Reading a Binding Site Through Single Changes: A Minibinder on a Tetraphosphatase

A loop tyrosine is the landmark of this site: side chains from two helices of the binder gather around its ring. The target is the symmetrical bis(5'-nucleosyl)-tetraphosphatase from Oceanirhabdus, and the sequence shown may be one domain of it. The binder is a minibinder of 63 residues.

Target sequence: MLEININEIKEYVEKILPNKRMKHTEGVRETALKLAKEYGCDEKKVEIAALLHDVGKYLHRDVLVDIIKFEDENKRRILQAEPQVYHGFGSAYLAERDLGITDTEILNAIKYHTTGRERMSLLDKIIYIADYIEPNRCFEGVEEIRGIAFKNIDESVLKAMNNTIKYIVDNNGIIDYDTILARNYFLMDWGE
Starting binder sequence: MKEEIIAALDEFLRDLEEEGNARAALRVQWDANDKFAGTEEGLELLQEMEDRIVEHGHWEYVR

This is the structural model for those sequences.
């Protein structure tokens, strides 16, 4: 049972994030809680993960390199070149260090909210898609994905992930391995 | 500090507007993050950069 007070977490996040990022964070919290009710996910875990998902957003690159000890050389190179890909790992680190959060379901949802991962949990999916569709997002097509999210969360996550991959390719960006693994897992698991 | 912040924003905007390649602007943003993120003024700069990235249709970079 988690013993951490939600208000303590909110106060922690408010000291770290600038106002507009805090508005985004509140949008994610609200959306994630609605999804949690729809799909039957632990609402306290969902709220904690949503509140904390971005607290590592502005960590310095050298700090991220120091706290993220990838054994895979290619992931180390991606981290050096595009540190924003891994701010979720930074957020999970801060959640554990500063708030004593050790629940691996919560930490993984925070950690992988940008890339996804192979075998995403329901909590992972909720945080991933809430970050994509929260009310402050205004990109074209977002309303369609919002509708899908409340009917079929797997379809919504896959569609968002496909959009992100297409965007990265169109802009000659680097695709993290976890996004590929996550996407392939959805497609193979979907038939099961 | 203030002059450095203005210079960083100007460099960022030149890359974002002139090249059509948001990745160059993102590198400037990350350099600014590494230099300025520890201050309230620096976080305001980073938020302005994020707003401008979104205005140019690149919201995926500021997720």
């Amino acid at each position: 049972m988690l013993e951490i007070n939600i208000n303590e977490i909110k106060e922690y996040v408010e000291k770290i994030l600038p106002n507009k990022r805090m508005k985004h964070t509140e949008g994610v919290r609200e959306t994630a809680l609605k999804l949690a009710k729809e799909y039957g996910c632990d609402e306290k875990k969902v709220e904690i993960a949503a509140l904390l998902h971005d607290v590592g957003k502005y960590l310095h690159r050298d700090v991220l390199v120091d706290i993220i000890k990838f054994e895979d050389e290619n992931k180390r190179r991606i981290l050096q070149a595009e540190p924003q890909v891994y701010h979720g790992f930074g957020s999970a680190y801060l959640a554990e260090r500063d708030l004593g959060i050790t629940d691996t379901e919560i930490l993984n949802a925070i950690k992988y909210h940008t890339t996804g991962r192979e075998r995403m949990s329901l909590l992972d999916k909720i945080i991933y898609i809430a970050d994509y569709i929260e009310p402050n997002r205004c990109f074209e097509g977002v309303e369609e994905i919002r509708g899908i999210a409340f009917k079929n969360i797997d379809e919504s996550v896959l569609k968002a992930m496909n959009n992100t991959i297409k965007y990265i390719v169109d802009n000659n960006g680097i695709i993290d391995y976890d996004t590929i693994l996550a996407r392939n897992y959805f497609l193979m698991d979907w038939g099961e | 500090m203030k002059e450095e912040i203005i210079a960083a924003l100007d460099e960022f905007l030149r890359d974002l507007e002139e090249e059509g390649n948001a990745r160059a602007a993102l590198r400037v943003q990350w350099d600014a993050n590494d230099k300025f993120a520890g201050t309230e003024e620096g976080l305001e700069l980073l938020q302005e950069m994020e707003d401008r990235i979104v205005e140019h249709g690149h919201w995926e970079y500021v997720r």

The landmark is target Tyr58. In the starting model, binder Asn33 on helix 2 and Leu43, Leu46 and Glu50 on helix 3 all contact it. Positive target residues lie close by: Lys20 and Arg21 face helix 3, while Arg61 faces helix 2. Further along, helix 4 of the binder lies against target Thr164 and Tyr167. Everything here is computed, not measured: the verdicts on binding rest on how the interfaces of predicted structures are judged.

Each step makes one or two changes to the incumbent, the best design so far. Try to answer each question before reading on.

Step 1. Is the effect of Asn33 to Gln on predicted affinity positive, negative, or null?
Result: Null. The predicted ranking hardly moves, and the incumbent stays. Asn33, on helix 2, packs on target Tyr58 and its side chain hydrogen-bonds to the backbone of Leu59. Gln33 keeps these contacts and adds a bond to the backbone of Lys57. Both residues carry the same amide group, which probably explains the tie.

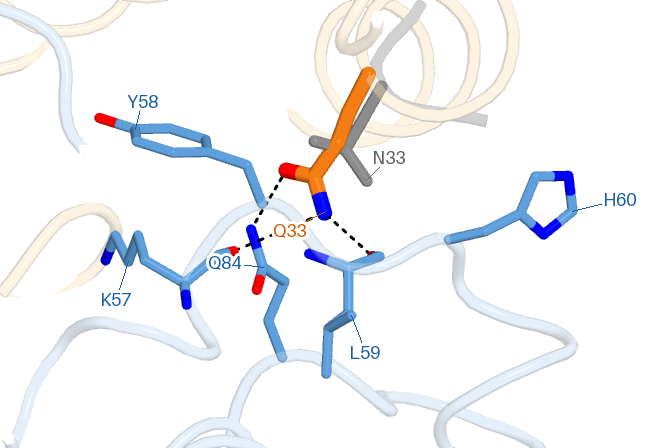
Binder Asn33 to Gln, with the old side chain in gray, the new one in orange and target residues, including Tyr58 and Leu59, in blue. Only one of the repeated predictions is pictured each time, with dashes for its possible hydrogen bonds; a bond that most other predictions lack is treated as absent in the text.

Step 2. Should Trp30 to Asp go into the next design round?
Result: Optional; predicted binding seems unaffected, and the incumbent stays. Trp30, also on helix 2, packs on target Pro83 and Gln84 and hydrogen-bonds to Gln84. Asp30 keeps only the packing on Pro83. So much contact lost for no predicted cost is a surprise, and the contacts do not explain it.

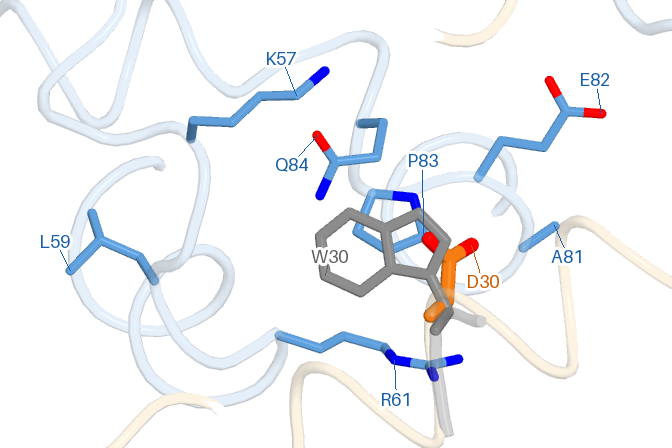
Binder Trp30 to Asp, near target Arg61, Pro83 and Gln84.

Step 3. Rate Gln47 to Lys: helps, hurts, or neutral?
Result: Hurts, by prediction, and the incumbent stays. Gln47 sits on helix 3, where it packs on target Pro18 and its side chain bonds to the backbone of Arg21. Lys47 gives up both and rests against Lys20 instead. Elsewhere, binder Asp34 loses a backbone bond to His60. The likely reason is charge: a lysine here adds a positive group beside target residues that are already positive.

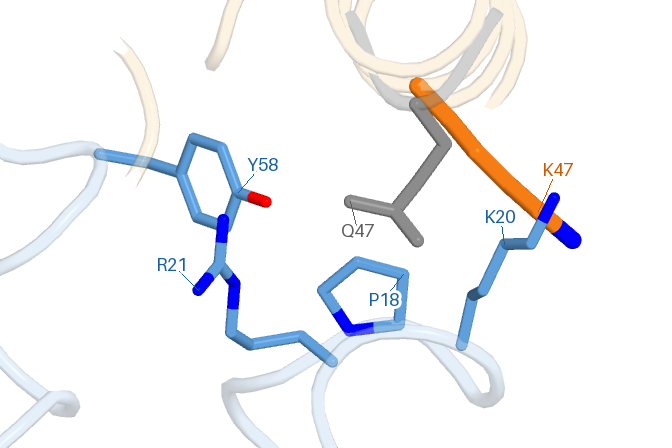
Binder Gln47 to Lys, near target Pro18, Lys20 and Arg21.

Step 4. Is the effect of Glu60 to Ile on predicted affinity positive, negative, or null?
Result: Positive. The design with Ile60 is predicted to be better and becomes the incumbent. Glu60, on helix 4, hydrogen-bonds to target Tyr132 and Thr164 and packs on Thr164 and Tyr167. Ile60 loses the hydrogen bonds but keeps the packing, and binder Arg63 also drops a bond to Thr164. The inference is that a greasy side chain suits this contact surface better than a charged one.

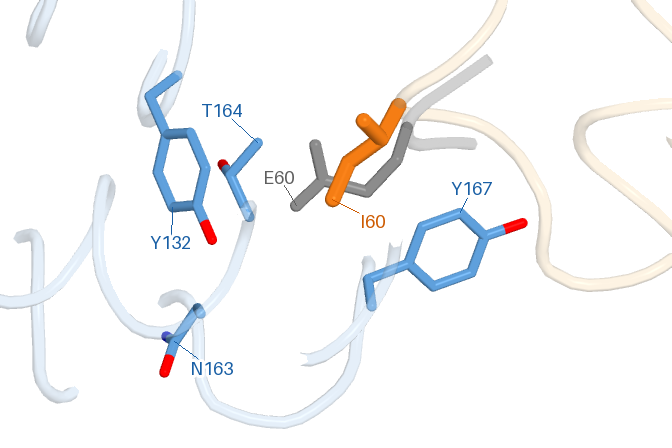
Binder Glu60 to Ile, near target Tyr132, Thr164 and Tyr167.

Step 5. Should Ala37 to Gln, together with Ile60 to Val, go into the next design round?
Result: No; the pair seems to undermine predicted binding, and the incumbent keeps Ala37 and Ile60. Residue 37 lies in a loop and makes only marginal contact with target Tyr58, before and after. Val60 still packs on Tyr167 but no longer on Thr164, while Arg63 gains contacts with Tyr128 and Tyr132. Valine's smaller side chain may be the weak point, though the two changes are not tested apart.

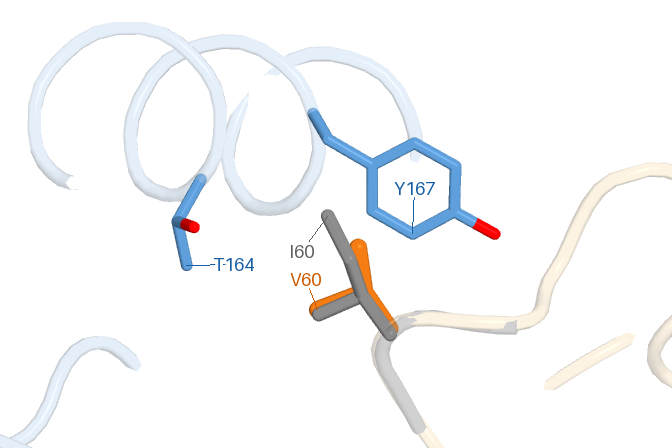
Binder Ile60 to Val, near target Thr164 and Tyr167.

Step 6. Rate Asp31 to Gln: helps, hurts, or neutral?
Result: Hurts, by prediction, and the incumbent stays. Asp31, on helix 2, forms a salt bridge with target Arg61. Gln31 has no lasting contact with the target. Glutamine is polar but uncharged, so losing the charge pairing is the probable cause.

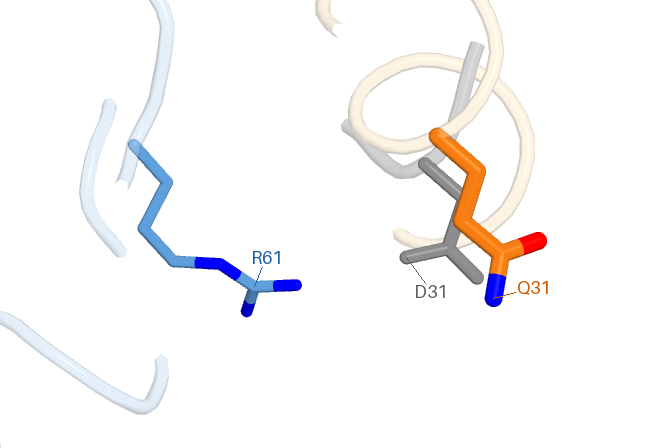
Binder Asp31 to Gln, near target Arg61.

Step 7. Is the effect of Glu44 to Asp on predicted affinity positive, negative, or null?
Result: Null. The two designs are predicted to rank about level, and the incumbent stays. Residue 44 is on helix 3 but has no lasting contact with the target in either form. The change also preserves the negative charge, so a tie is what one would expect.

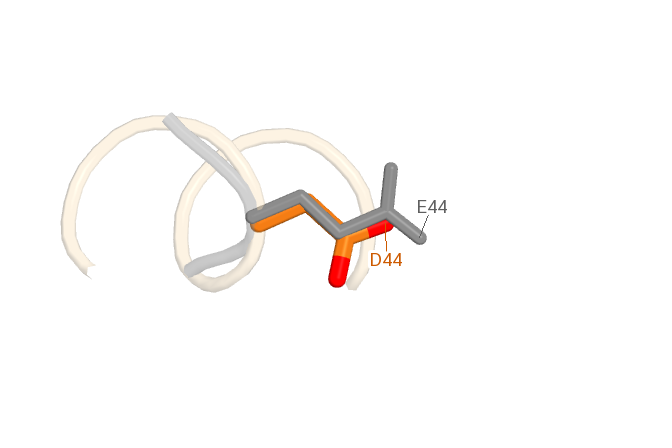
Binder Glu44 to Asp; no target residue is close enough to be drawn.

Step 8. Should Trp30 to Val go into the next design round?
Result: No; it seems to undermine predicted binding severely, and the incumbent stays. Trp30 still packs on target Pro83 and Gln84 and bonds to Gln84. With Val30 the prediction no longer settles on a reliable arrangement of the two proteins, so there are no new contacts to read. Small size alone cannot be the reason, because the similarly small Asp30 ties in step 2.

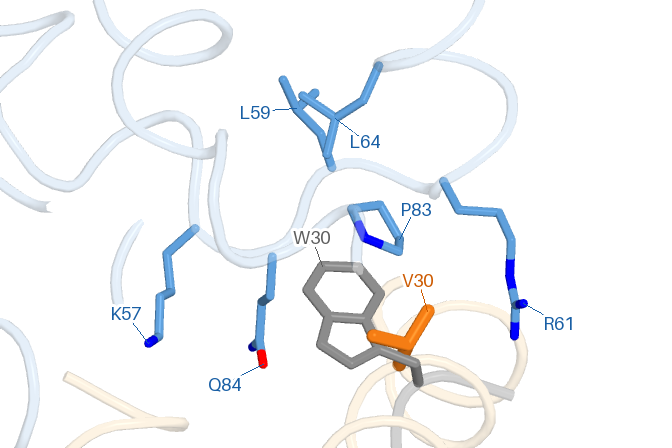
Binder Trp30 to Val, near target Arg61, Pro83 and Gln84.

Step 9. Rate Trp30 to Glu: helps, hurts, or neutral?
Result: Hurts, by prediction, and the incumbent stays. Glu30 gains a salt bridge with target Arg61 but gives up the contacts with Pro83 and Gln84. Around it, binder Arg23 loses its contacts with Asn172 and Ile60 its packing on Thr164, while Arg63 gains a backbone bond to Arg137. The new charge pair apparently does not repay those losses. Asp30, which ties in step 2, at least stays against Pro83.

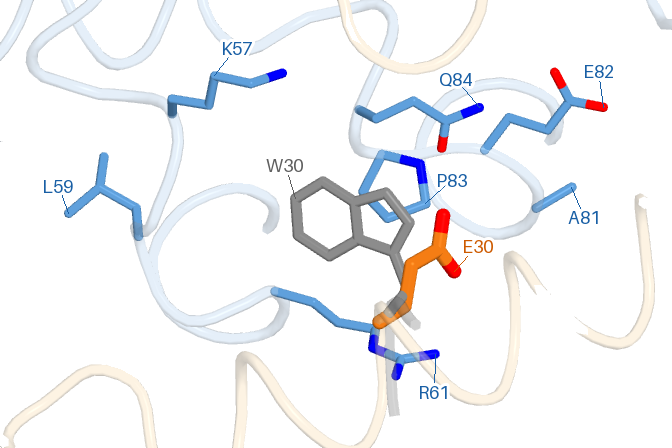
Binder Trp30 to Glu, near target Arg61, Glu82, Pro83 and Gln84.

Step 10. Is the effect of Asp51 to Glu with Val62 to Asp on predicted affinity positive, negative, or null?
Result: Negative, and strongly so by prediction; the incumbent stays. In the incumbent, Asp51 on helix 3 packs on and forms a salt bridge with target Lys20, and Val62 on helix 4 bonds through its backbone to Arg21 and Lys57. With both changes, no dependable complex is predicted. Asp51 to Glu keeps the charge while Val62 to Asp adds one, which may point to position 62, but the pair is never separated.

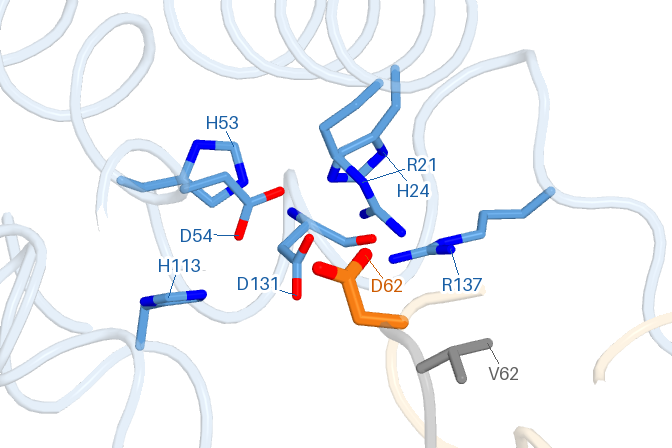
Binder Val62 to Asp, laid onto the earlier design's pose, near target Arg21, Asp54 and Asp131.

Step 11. Should Trp30 to Tyr go into the next design round?
Result: Yes; it seems to boost predicted binding, and the design with Tyr30 becomes the incumbent. Tyr30 packs on target Pro83 and Gln84, as Trp30 does, and also on Glu82, though the side-chain bond to Gln84 is absent in this model. Nearby, binder Asp34 now packs on Arg61. Tyrosine probably suits the spot because it keeps an aromatic ring for packing in a smaller side chain.

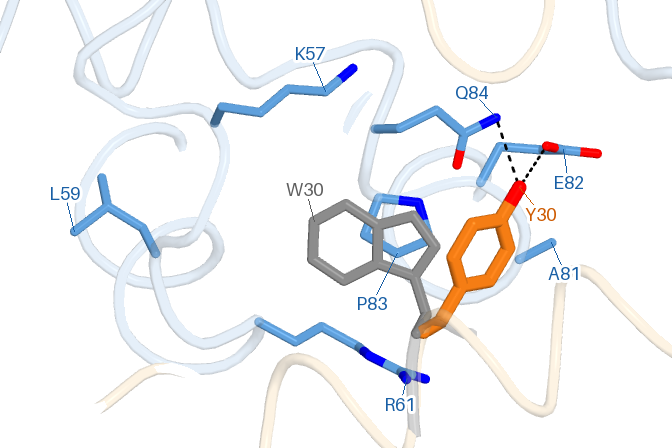
Binder Trp30 to Tyr, near target Glu82, Pro83 and Gln84.

Step 12. Rate Glu50 to Lys: helps, hurts, or neutral?
Result: Hurts badly, by prediction, and the incumbent stays. Glu50, on helix 3, forms a salt bridge with target Arg21 and hydrogen-bonds to Tyr58. With Lys50, the model finds no arrangement it can trust. Reversing the charge opposite an arginine swaps attraction for repulsion, which is the likely cause.

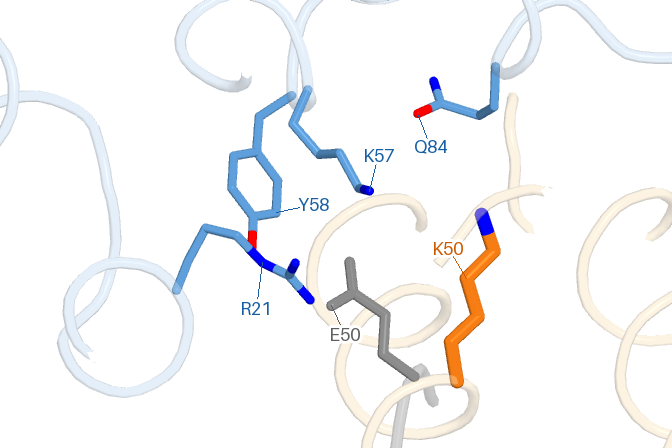
Binder Glu50 to Lys, near target Arg21 and Tyr58.

Step 13. Is the effect of Arg27 to Leu with Val62 to Ala on predicted affinity positive, negative, or null?
Result: Negative, again by a large predicted margin, and the incumbent stays. Arg27, on helix 2, has no lasting target contact, whereas Leu27 packs on target Arg61 and Pro83. Ala62 keeps the backbone bonds to Arg21 and Lys57. Meanwhile Asp34 loses its packing on Arg61 and its bond to that residue's backbone, and Arg23 shifts from Asn172 towards Glu82. The losses around Arg61 may matter, but neither change can be blamed alone.

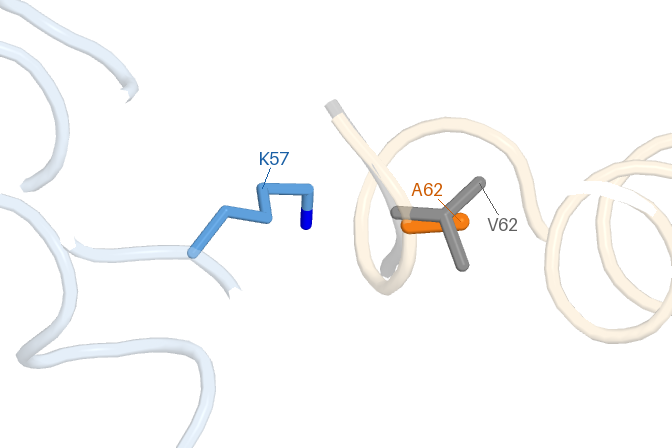
Binder Val62 to Ala, near target Lys57.

Step 14. Should Lys2 to Gln, together with Tyr61 to Glu, go into the next design round?
Result: Yes; the pair seems to boost predicted binding, and the design carrying both becomes the incumbent. Residue 2, on helix 1, has no lasting contact with the target in either form. On helix 4, Tyr61 packs on target Tyr167; Glu61 keeps that packing and adds hydrogen bonds to Tyr167 and Gln84. Arg23 loses a bond to the backbone of Asn172. The new polar contacts make Glu61 the likelier contributor, but the pair is not tested apart.

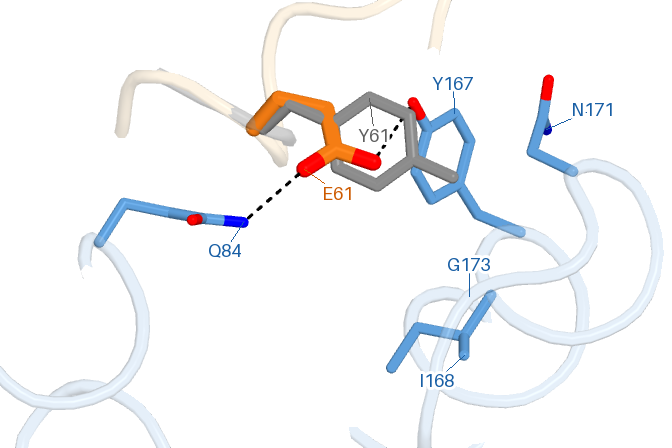
Binder Tyr61 to Glu, near target Gln84, Tyr167 and Asn171.

Step 15. Rate Arg27 to Lys: helps, hurts, or neutral?
Result: Hurts, by prediction, and the incumbent stays. Neither Arg27 nor Lys27 has a lasting contact with the target, and the positive charge is unchanged. Elsewhere, Tyr30 loses a backbone bond to target Arg61 and Glu61 its bond to Gln84, while Asp34 gains a backbone bond to His60. Why so mild a swap disturbs its neighbors is not clear from the contacts.

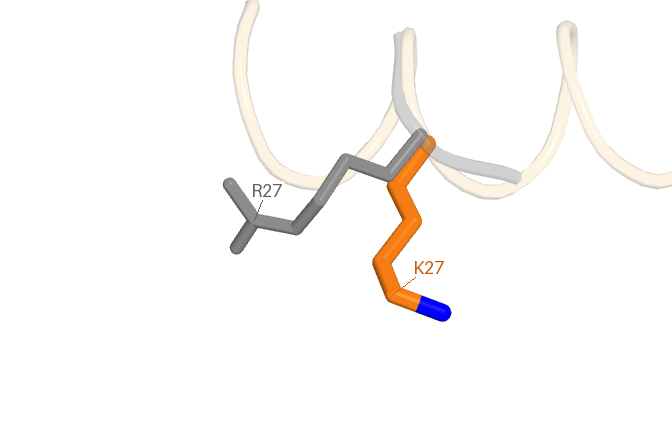
Binder Arg27 to Lys; no target residue is close enough to be drawn.

The best design overall is the incumbent from step 14. It carries Lys2 to Gln, Trp30 to Tyr, Glu60 to Ile and Tyr61 to Glu, and is predicted to be far better than the start.

Final binder sequence: MQEEIIAALDEFLRDLEEEGNARAALRVQYDANDKFAGTEEGLELLQEMEDRIVEHGHWIEVR

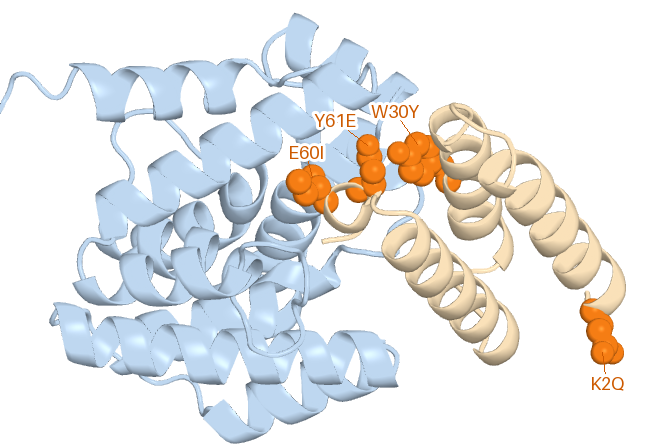
The whole final complex, with the target in pale blue, the binder in pale orange and the side chains that differ from the start as orange spheres.

What does this target want from a binder? Against the positive patch of Lys20, Arg21 and Arg61, the predictions favor acids. Asp31 and Glu50 are each supported by a change that removes the charge and hurts; Asp34 and Asp51 make similar salt bridges but are not tested alone. Avoid lysine at positions 47 and 50. Gln47 serves well beside Pro18, and at position 33 either amide, Asn or Gln, will do next to Tyr58.

At position 30, facing Pro83 and Gln84, the predictions favor tyrosine over tryptophan. Valine and glutamate do worse, and aspartate merely ties with tryptophan. At position 60, against Thr164 and Tyr167, isoleucine beats glutamate, and valine looks weaker, with the doubt that it is tested alongside another change. Glu61 looks useful near Gln84 and Tyr167, with a similar doubt.

Keep Arg27, even though its role is unexplained, and treat Val62 with caution, since both of its changes come in failing pairs. Leu43 and Leu46 against Tyr58, and Trp59 against Tyr132, Arg137 and Phe139, are part of the modelled interface throughout but are never varied, so their importance is plausible rather than tested.